Mutations in a minibinder against a Hyphomicrobiales UPF0102 protein

The target, UPF0102 protein DES45_104417 (possibly a single domain of it), has the sequence: MRNALERRRATFLRGLGAERVALLFLLMKGYRPLARRYAAAGGEIDLIVMRGDTIAFVEVKARGLMDDALAAITPAKRRRFSRAARAWLSRHPWAATKTWRADAVFVAPRRWPRHLPAAFELEMS

The starting binder, 66 residues long, has the sequence: MKEFEKLTAKEIAILDFFEKRIEKFIKIEKKFSDKDDEELKEYQKKLQKTFIKFLKENGLIYLLFY

The site on the target combines a hydrophobic helical surface (L23, L24, L27, M28), a loop that presents W112, and arginines including R20, R32, R36, R110 and R111. The binder meets it with an N-terminal loop, three helices and its C-terminus. All structures and outcomes here are computed, and none is measured.

The first candidate, L64V, is predicted to be damaging. Binder L64, in the third helix, only grazes target M28 and K29, yet with valine the model finds no reliable placement for the binder. Valine branches at its β-carbon and suits helices less well than leucine, which may matter more than those faint contacts.

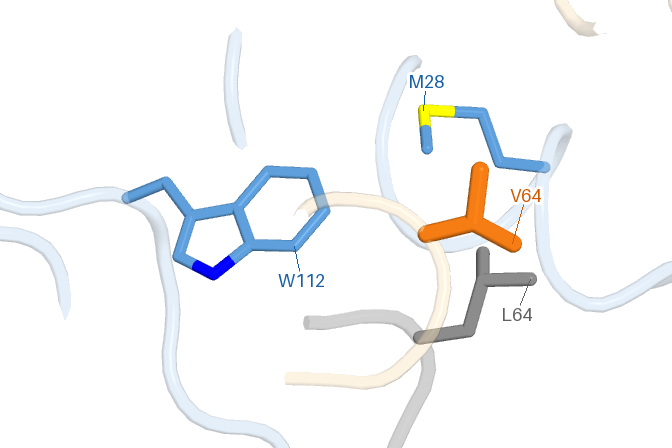
L64V near target M28 and W112, with the old side chain gray, the new one orange and target residues blue. Only one of the repeated predictions is pictured each time, with dashes for its possible hydrogen bonds; some don't hold up in repeat predictions, and the text doesn't count them.

L63H, in the same helix, is predicted to be tolerated. Histidine still rests against target W112, although the backbone hydrogen bond to it disappears. Binder L55 gains contact with W112 while binder Y66 loses it, so the changes may offset each other. The starting binder remains the best design so far.

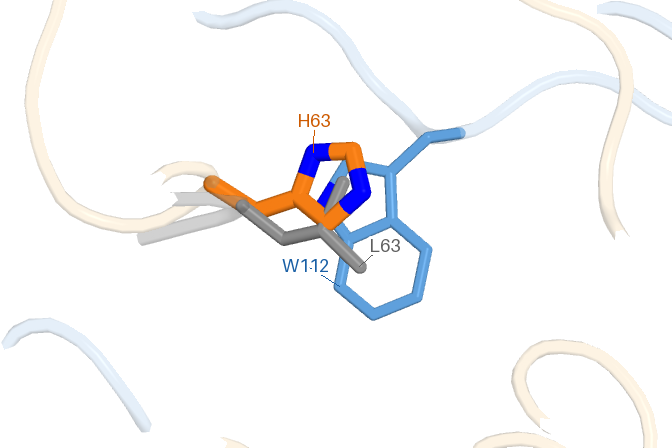
L63H beside target W112.

E5K, in the N-terminal loop, comes out ahead in the prediction and is kept. The glutamate hardly reaches target R110 and R111, whereas the lysine's backbone hydrogen-bonds to that of target W112. Binder F4 and K6 also gain contacts, with target A108 and R111. Charge attraction would not favor lysine near arginines, so a better-seated loop is the likelier explanation.

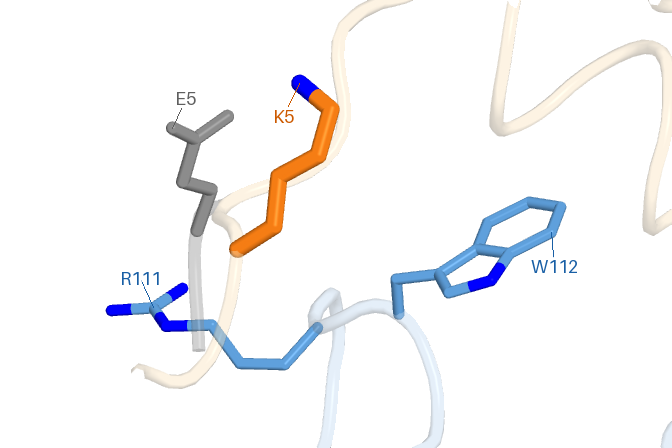
E5K with target R111 and W112.

F4M and L7M together are predicted to stabilize the complex greatly, and both are carried forward. At binder position 4, methionine retains target M66, F106, A108 and R111, trades L65 and R114 for G64, V107 and P113, and adds a backbone hydrogen bond to R111. Binder M7 keeps the leucine's contacts with target R110 to W112, and binder L64 gains a backbone hydrogen bond to target K29. A flexible side chain may fit better at position 4, but this candidate cannot divide the credit.

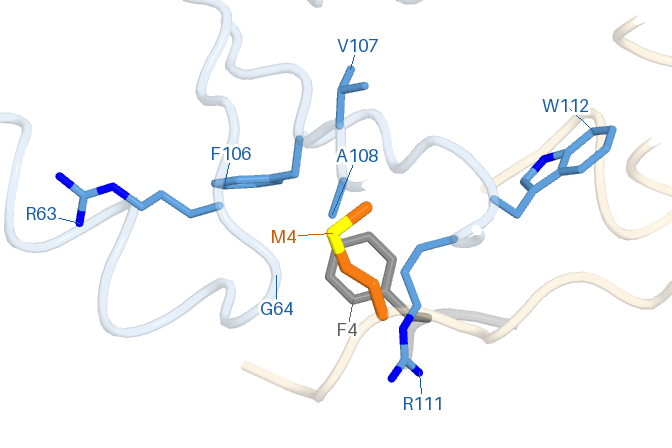
F4M among target R63, G64, F106, V107, A108, R111 and W112.

L15F, in the first helix, is predicted to be harmless but no improvement, so leucine stays. The larger ring keeps target W112 and also reaches F12, L24 and P113. There seems to be room for it, though the wider contact brings no computed gain.

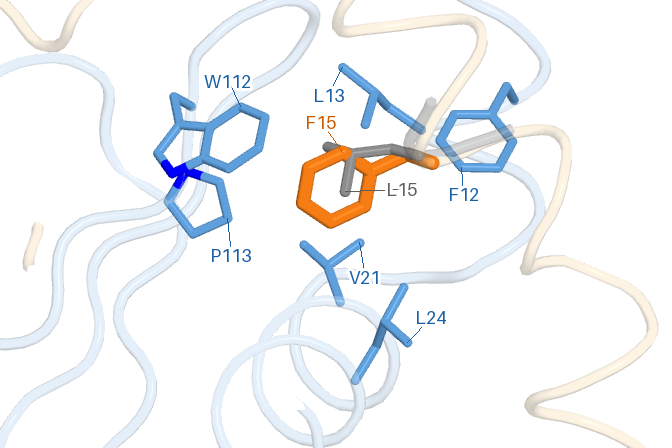
L15F with target F12, L13, V21, L24, W112 and P113.

With K30D the binder is more likely to bind, by the model, and this becomes the best design so far. The lysine, in the first helix, has no lasting contact with the target. Aspartate forms a salt bridge with target R36, and neighboring binder E29 gains contact with target P33. Placing a negative charge within reach of the arginine plausibly explains the gain.

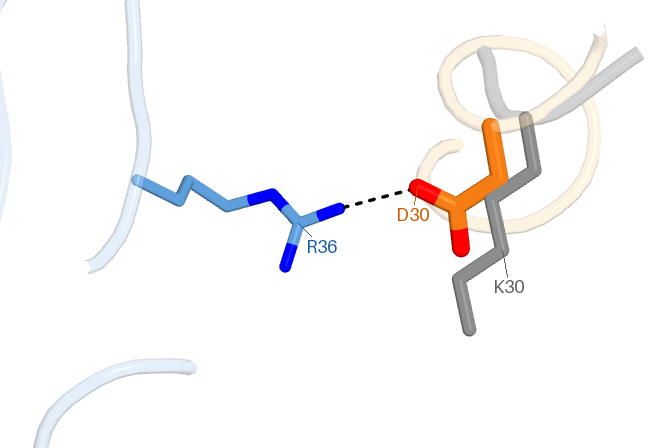
K30D beside target R36.

The pair I22L and L63N is predicted to be very harmful. In the first helix, binder L22 keeps target L23 and L24 and adds R20. Binder N63, however, loses its hold on target W112, and binder Y66 loses W112 and R114. New polar contacts from binder K2 and E11 evidently do not compensate. The small, polar asparagine is the likelier cause, although neither mutation is isolated.

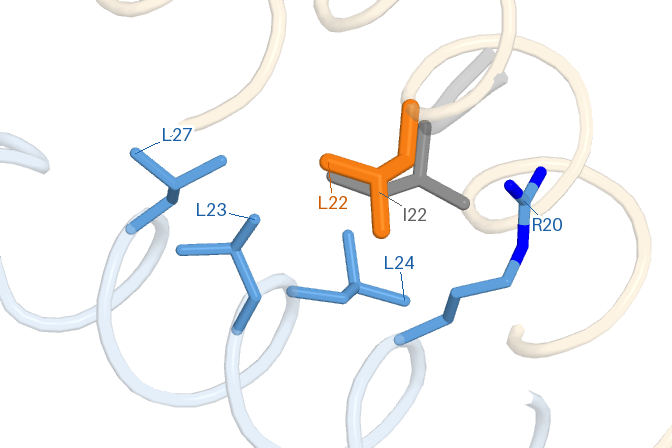
I22L with target R20, L23, L24 and L27.

L64V, now made on the best design so far, is predicted to destabilize the complex severely. Here binder L64 lies against target M28 and K29 and hydrogen-bonds to K29 through its backbone. Valine retains only a faint touch on K29, suggesting that both the reach and the helical preference of leucine matter.

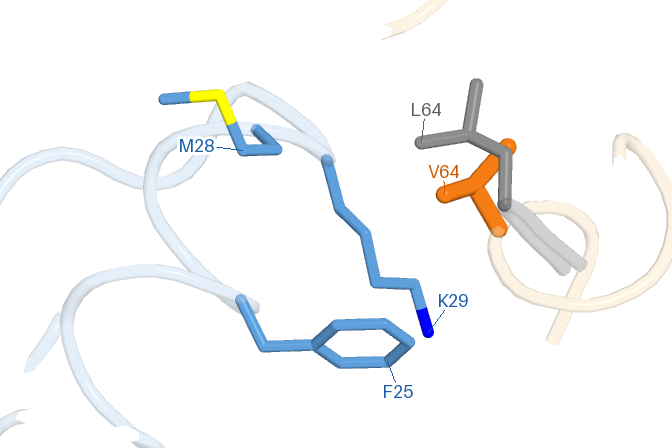
L64V with target F25, M28 and K29.

K6P leaves the prediction essentially unchanged and is not adopted. Proline contacts target R111 just as lysine does, so this position in the binder's loop appears to need neither a positive charge nor a long side chain.

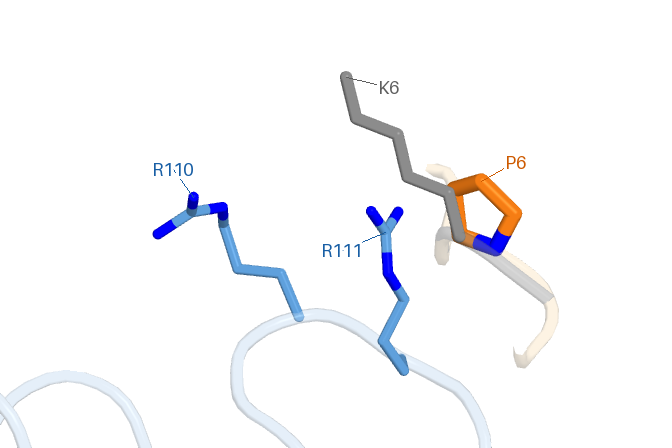
K6P with target R110 and R111.

Combining I22L with L64V comes out far behind in the prediction. Binder L22 again adds target R20, while V64 gives up target M28 and the hydrogen bond to K29. Binder Y66 also loses its backbone pairing with target H115. L64V alone already carries a large predicted cost, so the effect of I22L remains unknown.

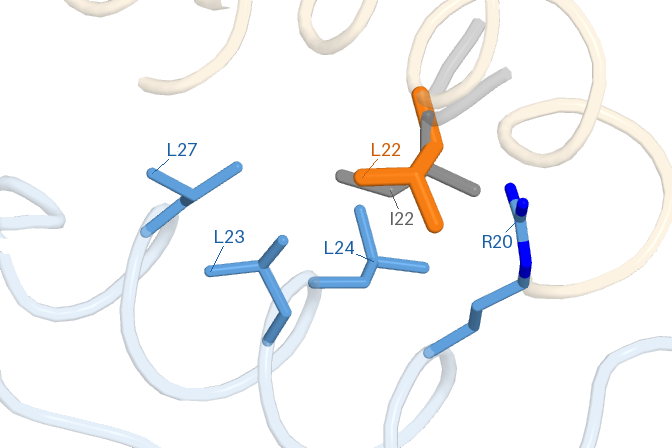
I22L among target R20, L23, L24 and L27.

The reversion M4F is predicted to be damaging. Phenylalanine picks up target A108 and R114 but loses V107, P113 and the backbone hydrogen bonds to G64 and R111. Binder K2 also loses its backbone pairing with target M66. This isolates a benefit of M4, probably because its flexible side chain lets the loop's backbone lie against the target.

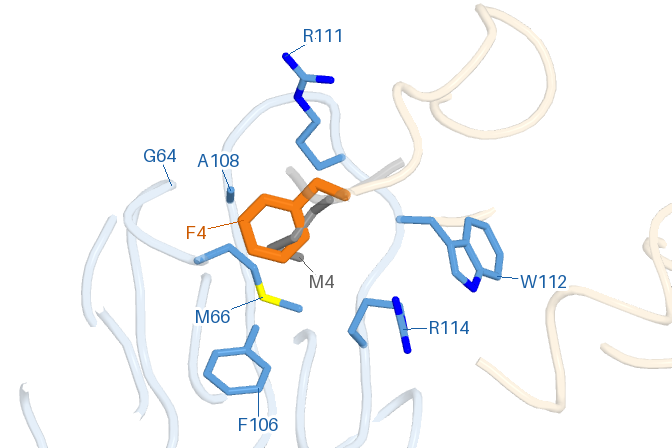
M4F with target G64, M66, F106, A108, R111, W112 and R114.

F25Y, in the binder's first helix, makes binding less likely, by the model. Tyrosine keeps the ring's contacts with target L27 and P33, but binder I26 loses target R20 and binder E29 loses P33. The added hydroxyl gains no hydrogen bond to the target and may nudge the helix aside.

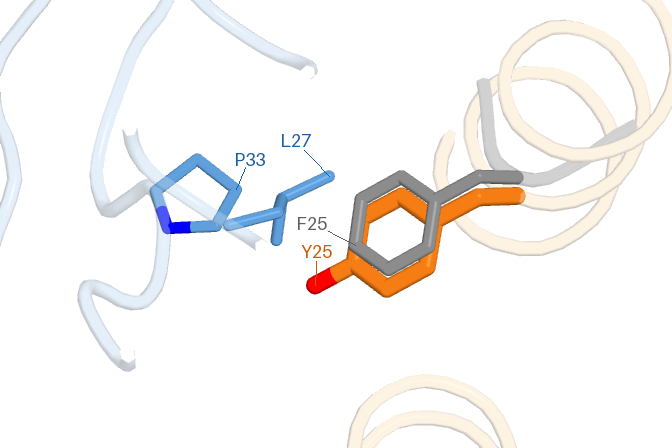
F25Y against target L27 and P33.

L63I is predicted to be highly damaging. Isoleucine still touches target W112 and adds target F25, but the backbone hydrogen bond to W112 is lost, and neighboring binder L64 parts from target M28 and K29. Histidine lost the same bond to W112 without a predicted penalty, so the likelier problem is that β-branching disturbs the third helix.

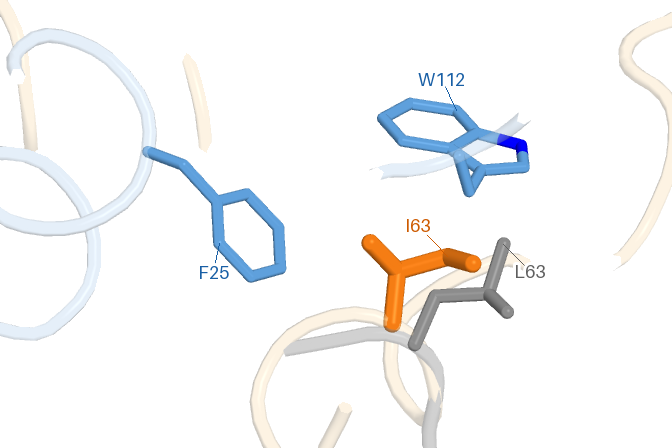
L63I with target F25 and W112.

L15F together with E19L is predicted to destabilize the complex sharply. Binder F15 adds target V21 and L24, and binder position 19, also in the first helix, moves from target F12 to those same residues. Binder K2 and L63 lose backbone hydrogen bonds to target M66 and W112. L15F alone was neutral in an earlier design, which points to E19L or to crowding between the two new side chains.

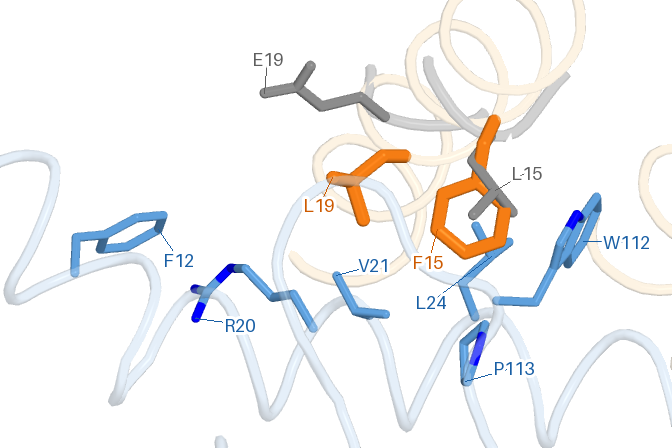
L15F and E19L with target F12, R20, V21, L24, W112 and P113.

I26L comes out behind in the prediction. Binder I26, in the first helix, spans target R20, L23 and R36, whereas leucine reaches only R36. Binder I22 also loses target L23, and binder E29 loses P33. The two side chains are isomers, so shape presumably decides the fit, and here the β-branched one fits better.

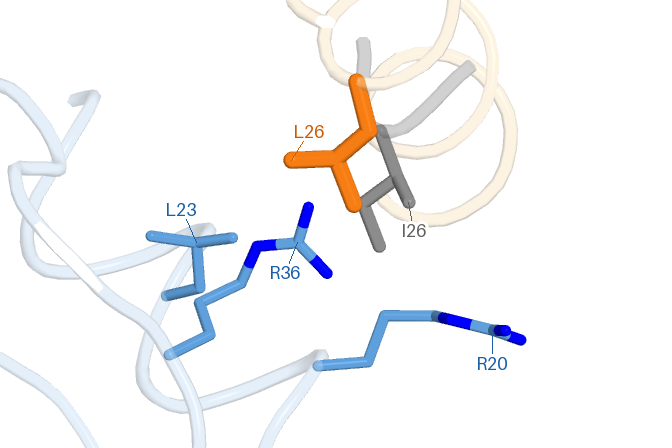
I26L with target R20, L23 and R36.

F25P is predicted to be severely harmful. The binder ring that covered target L27 and P33 is gone, and the model cannot place the variant with confidence. Proline also lacks the amide hydrogen needed within a helix, so it may distort the binder as well.

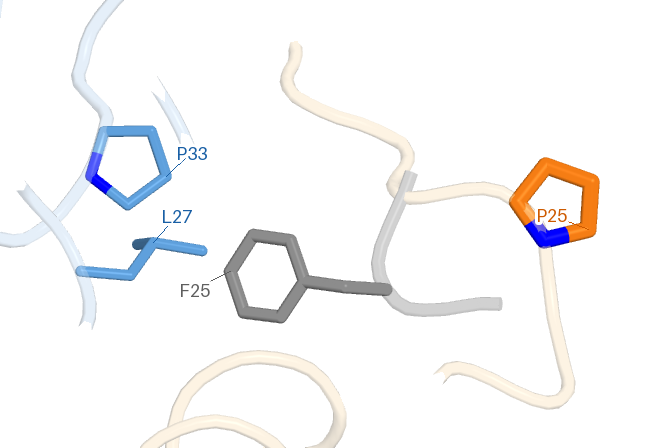
F25P laid onto the earlier design's pose, with target L27 and P33.

The best design overall carries F4M, E5K, L7M and K30D. It comes out far ahead of the start in the prediction, with a confidently modelled interface, and its sequence is: MKEMKKMTAKEIAILDFFEKRIEKFIKIEDKFSDKDDEELKEYQKKLQKTFIKFLKENGLIYLLFY

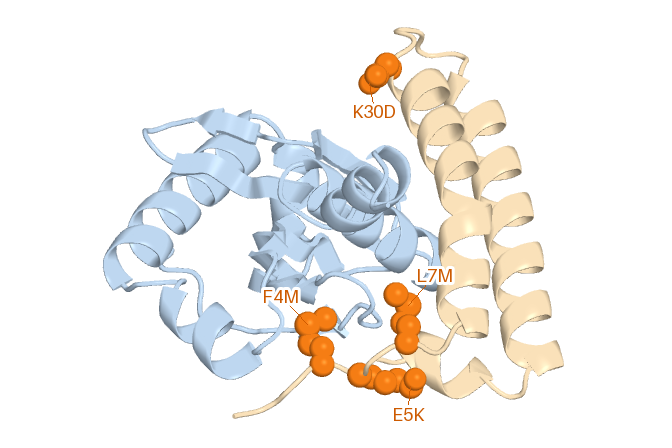
The final complex, with the target pale blue, the binder pale orange and the side chains that differ from the start as orange spheres.

For this target, the predictions favor an N-terminal loop that pairs its backbone with the target around G64 to M66 and R110 to W112. Methionine is preferred to phenylalanine at binder position 4, and lysine to glutamate at position 5, while the separate value of M7 is untested. In the model, target W112 is surrounded by binder side chains including M7, L15, F51, L55, L63 and Y66. Target L23, L24, L27 and M28 are covered by hydrophobic residues, among which binder F25, I26 and L64 are each preferred to a close relative.

The predictions also favor acidic residues that can reach the target's arginines. Binder D30 against target R36 is the tested case, and binder E3, D16, E23, E29 and D37 form further modelled salt bridges. Binder positions 6, 15 and 63 tolerate proline, phenylalanine and histidine, respectively. The predictions argue against β-branched residues at binder positions 63 and 64, tyrosine or proline at 25, and leucine at 26, as well as the pairs I22L with L63N and L15F with E19L.